# Binding the arginine-rich face of grpB

An arginine on a loop of glutamate-rich protein grpB, the target, pairs with two acidic side chains of the starting minibinder at once. Other basic residues and small nonpolar patches complete the site. All structures and outcomes here are predictions, not measurements, and real binding may differ.

Target sequence: MVGLERGTVELEPHRPEWRREYETEVERIRGVTGDDGLAFEHVGSTAIPGIVAKPIIDVLVVVEDASHAARLVPVLEEHGYEYRPNDGVPDRTFLAKGPRANRTHYLSLTETGSDCYRESVLFRDFLREHPSVAAEYDRLKRELADEHGDDRPTYTRKKEPFIRRVLERASDERNP

Starting binder, 79 residues: SDMDLDDVERLIDEIFNSKGILTPFTRYDLSEAIFERLVPQYERAVESGADPEYIEQMERILRRLERIFEDEEEGMDTM

That arginine is the target's R84. Each mutant makes one or more swaps in the reference, the best binder so far, and is compared with it.

## Contacts with the target's loops

Q: What does K19→Y do in the loop after the binder's first helix?

A: The modelled interaction gets much weaker. K19 forms a salt bridge with target D87 and a hydrogen bond to the backbone of target V89. Tyrosine lacks the charge, which may explain why the mutant has no reliable placement.

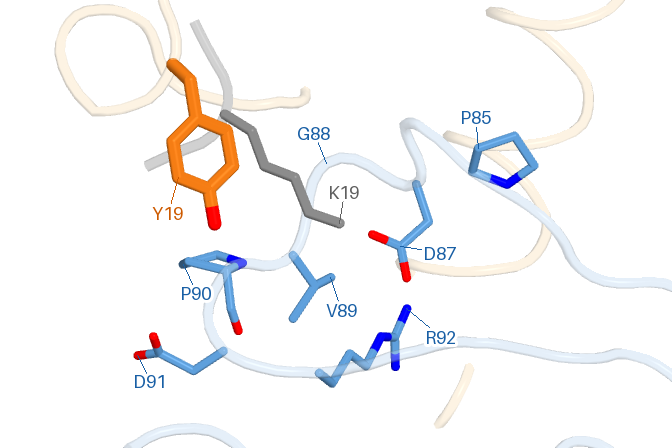
K19→Y, with the old side chain gray, the new one orange and target residues, including D87 and V89, blue. Here and below, any dashes link polar atoms that lie close in one sampled model; the text goes by what most predictions agree on, which may be fewer bonds.

Q: How does E43→I, in helix 2, fare?

A: It is computed to be unfavorable. E43 only grazes target M1 and V2, and the mutant's position is uncertain, so the contacts offer no explanation.

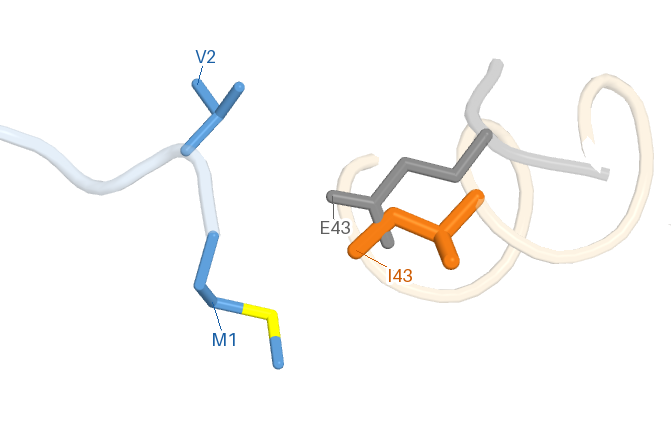
E43→I beside target M1 and V2.

Q: What follows from E70→D in helix 3?

A: A weaker binder is expected. E70 pairs with target R100. Aspartate keeps the charge but may reach less well, though no dependable arrangement emerges to confirm this.

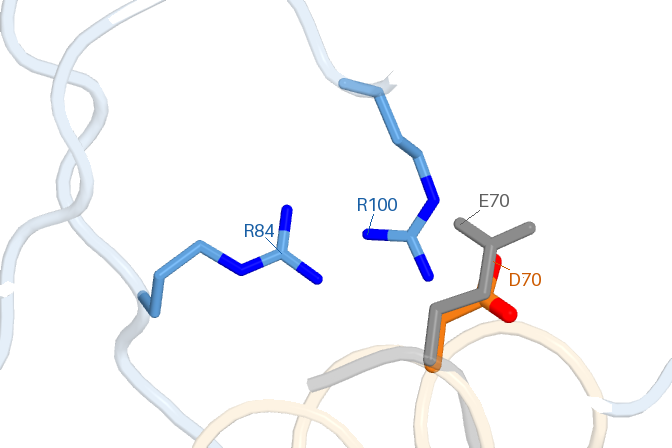
E70→D with target R84 and R100.

Q: What about F16→I + F35→G, in helices 1 and 2?

A: The pair is computed to be strongly unfavorable. F16 rests against target N86, and F35 covers target V2, G3 and L4, whereas the mutant has no clear fit. Glycine removes a nonpolar surface and may loosen the helix, but neither swap is tested alone.

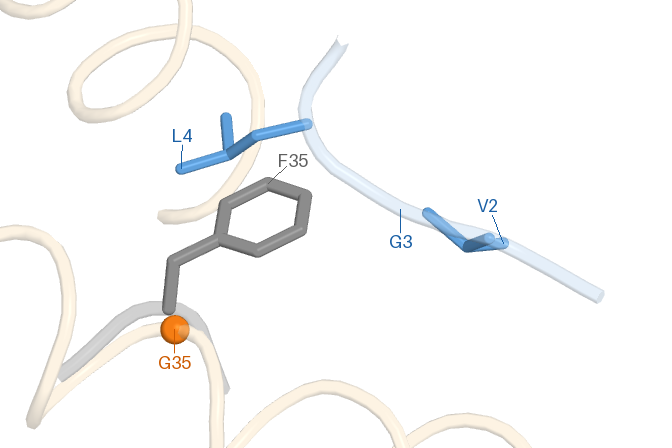
F35→G laid onto the earlier design's pose, with target V2, G3 and L4.

Q: How does the charge reversal E72→K, in helix 3, turn out?

A: Predicted binding weakens sharply. E72 merely brushes target N86, D87 and G88, so lost contacts explain little. The mutant cannot be placed reliably; added positive charge may suit this basic site poorly.

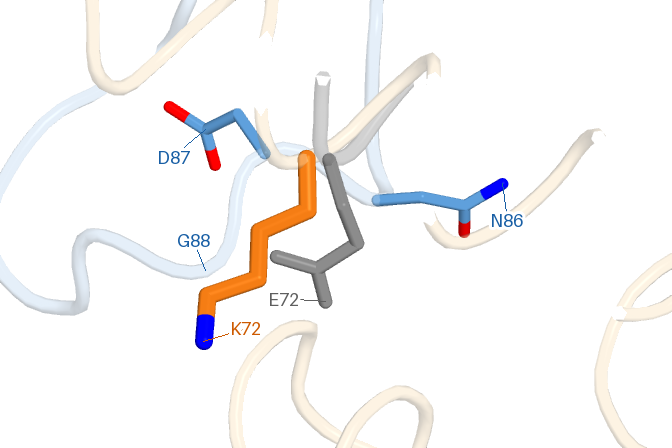
E72→K near target N86, D87 and G88.

## The end of helix 3 and the tail

Q: What happens with E74→D?

A: This mutant is expected to be a much weaker binder. E74 bridges target R84 and R103 and hydrogen-bonds to target Y106. In this background the shorter acid may struggle to join that network, and its bound geometry remains unsettled.

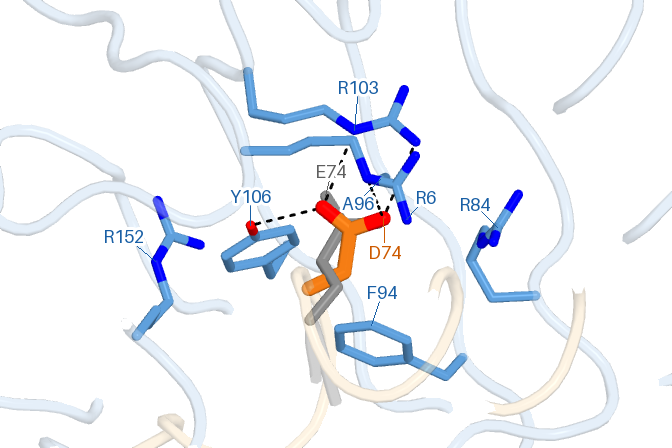
E74→D among target R84, R103, Y106 and R152.

Q: And E73→Y + M79→S?

A: The modelled interaction becomes far weaker. E73 hydrogen-bonds to the backbone of target G7, while the terminal M79 nestles against target E119, F123 and I163. Losing either the acid or the nonpolar bulk could explain why no convincing complex forms.

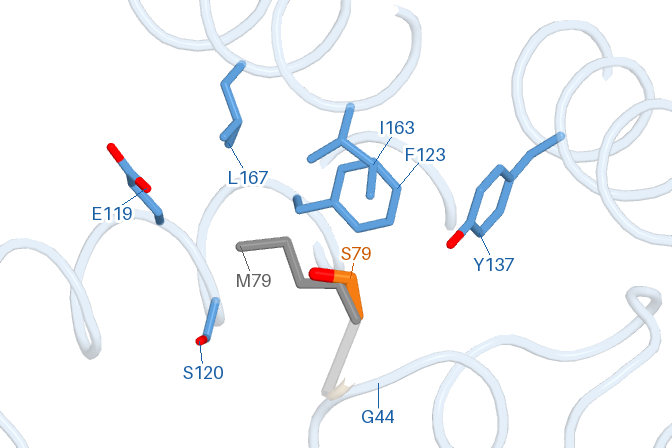
M79→S with target E119, F123 and I163.

## Across the three helices

Q: What is the effect of F16→V in helix 1?

A: It is computed to be favorable, and this mutant replaces the starting design as the reference. Valine only skims target N86, where the ring had rested. Binder K19 gains a hydrogen bond to the backbone of target R92, and binder R27 meets target G88, so the smaller residue may let its neighbors settle closer.

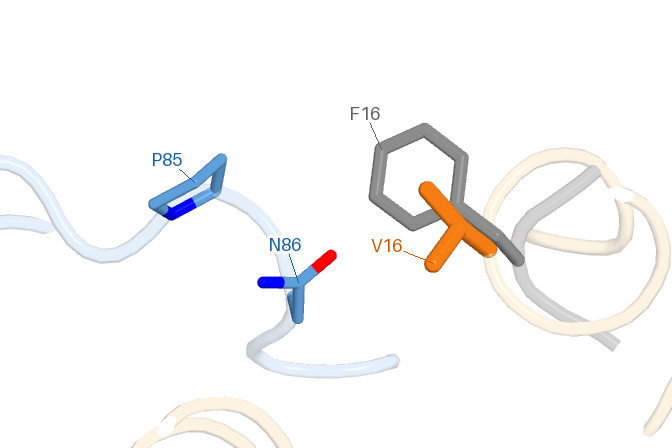
F16→V beside target P85 and N86.

Q: How does F25→K + E74→R compare?

A: Much weaker binding is expected. F25, in helix 2, lies against target T156, R157 and E160, and E74 pairs with target arginines. No trustworthy placement results. Lost packing and charge repulsion are both plausible, and their shares cannot be separated.

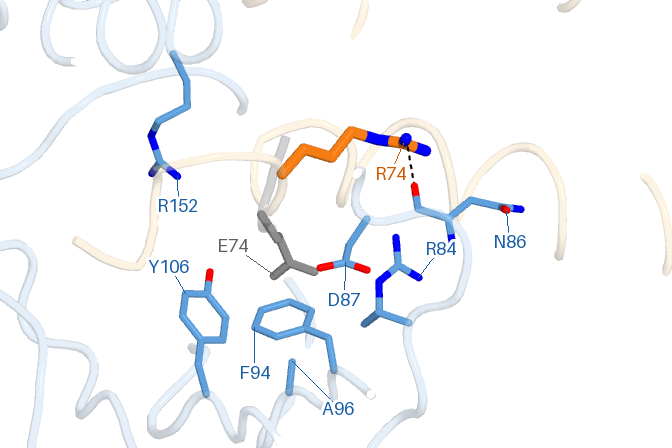
E74→R with target R84, Y106 and R152.

Q: What comes of V16→Y + G20→W?

A: The combination is computed to be highly unfavorable. Y16 still hardly reaches target N86, and W20 finds no lasting partner where the loop glycine grazed target P90. Binder K19 loses its salt bridge to target D87 and its hydrogen bond to target R92, suggesting that added bulk displaces the loop.

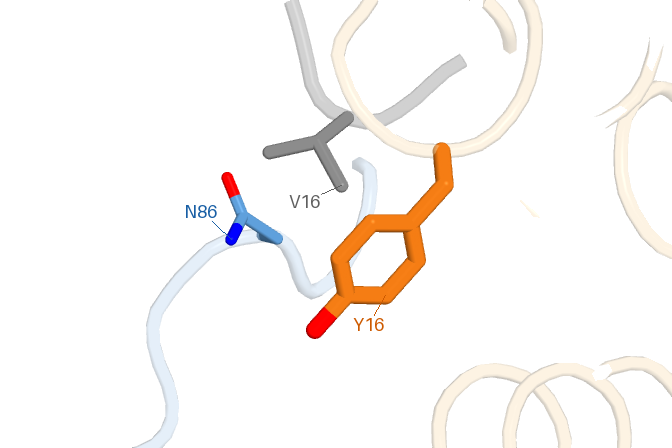
V16→Y next to target N86.

Q: Where does F69→L, in helix 3, lead?

A: The modelled interaction gets stronger, and the swap is carried forward. Leucine contacts target L4 as phenylalanine did, while the links from binder K19 to target R92 and binder P24 to target G88 disappear. Leucine may fit more comfortably, but the contacts do not explain the gain.

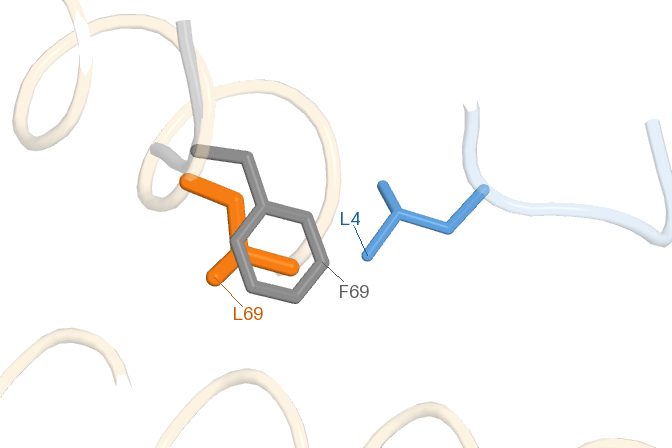
F69→L against target L4.

## Along helix 3

Q: What does M76→R do?

A: It is expected to give a weaker binder. Methionine leans on target T156, whereas arginine sits close to target R157, probably trading packing for repulsion.

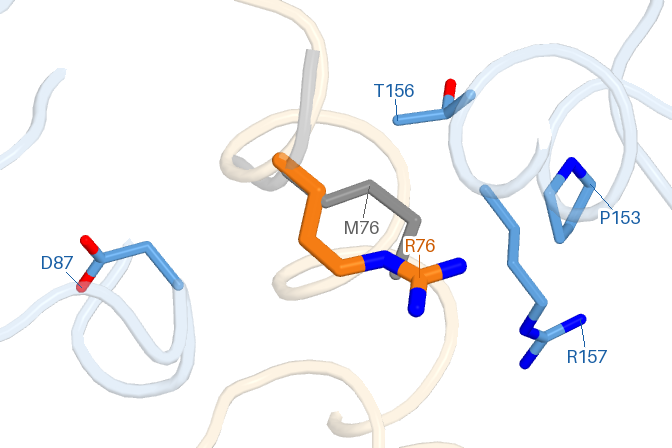
M76→R with target T156 and R157.

Q: How about E66→I?

A: Predicted binding is essentially unchanged, and the reference stays. Neither side chain holds a steady contact with the target, which likely explains the tolerance.

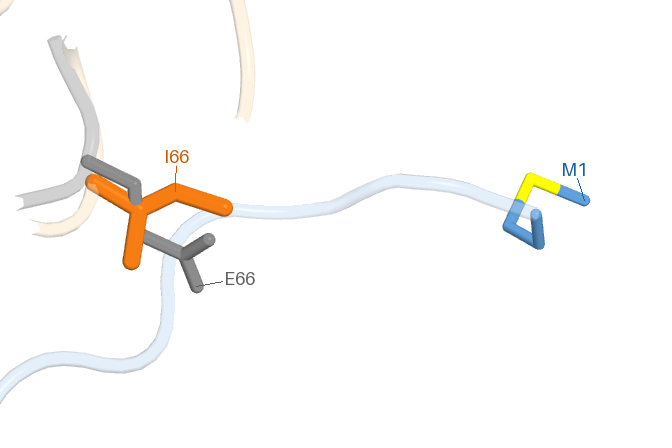
E66→I with target M1.

Q: What results from E72→L + E74→D?

A: The mutant is expected to be a stronger binder and becomes the reference. L72 lies against target D87, which E72 only brushed. D74 retains the bonds to target R84, R103 and Y106, adding a salt bridge to target R152 and contact with target F94.

E74→D alone is computed to be very unfavorable in the starting design, so context evidently matters. Leucine may help by removing an acid near target D87, but it is never tested alone, and the binder now also carries V16 and L69.

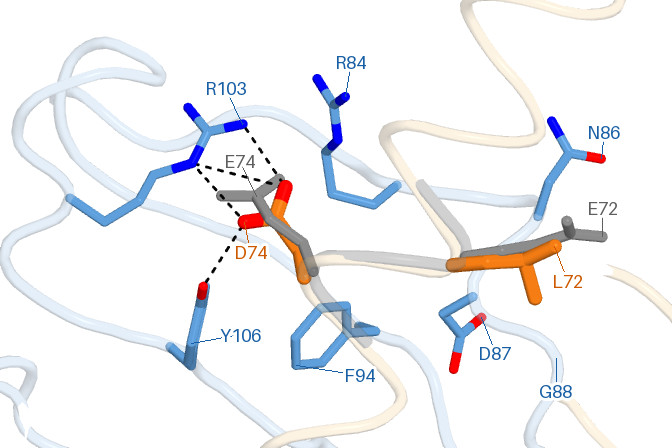
E72→L + E74→D with target R84, D87, F94, R103 and Y106.

Q: How does E70→R + L72→V fare?

A: The pair is computed to be about neutral and is not kept. R70 gives up the salt bridge to target R100 and approaches the like-charged target R84, while V72 still touches target D87. Binder D74 loses target F94 and R152, but binder K19 regains its pairing with target D87, perhaps offsetting the losses.

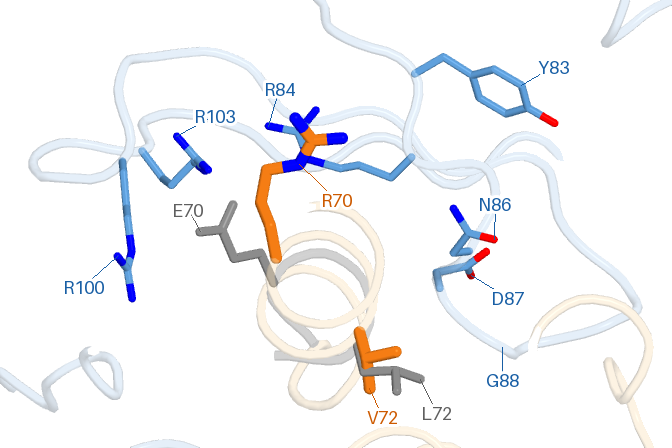
E70→R + L72→V with target R84, D87 and R100.

## The whole interface

The best design carries F16→V + F69→L + E72→L + E74→D. Its interface is predicted with confidence, and it is expected to be a far stronger binder than the start.

Final sequence: SDMDLDDVERLIDEIVNSKGILTPFTRYDLSEAIFERLVPQYERAVESGADPEYIEQMERILRRLERILEDLEDGMDTM

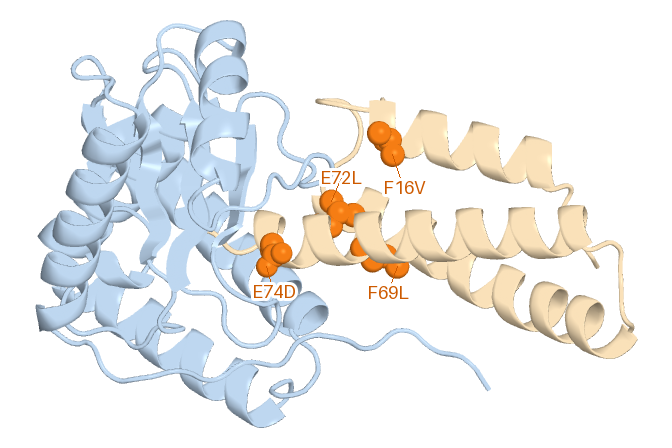
The final complex, with the target pale blue, the binder pale orange and side chains that differ from the start as orange spheres.

The predictions favor an acidic stretch at the binder's far end: D71 facing target R84, E70 and E73 facing target R100, D74 among target R84, R103 and R152, and D77 beside target K54 and K159. The preferred acid at position 74 depends on the surrounding sequence. Helix 2 adds D29 and E32, paired with target R157 and R6 respectively. Several of these roles rest on modelled contacts alone.

Nonpolar binder residues complete the fit: F35 and L69 on target L4, F25 and M76 on target T156, L72 by target D87, and M79 against target F123 and I163. The predictions prefer compact aliphatic side chains to phenylalanine at binder positions 16 and 69, and favor retaining K19 and E43. They argue against positive charge at 72 or 76 and, on the evidence of paired swaps only, against basic residues at 25 and 74, large rings at 16 and 20, and very small side chains at 35 or 79.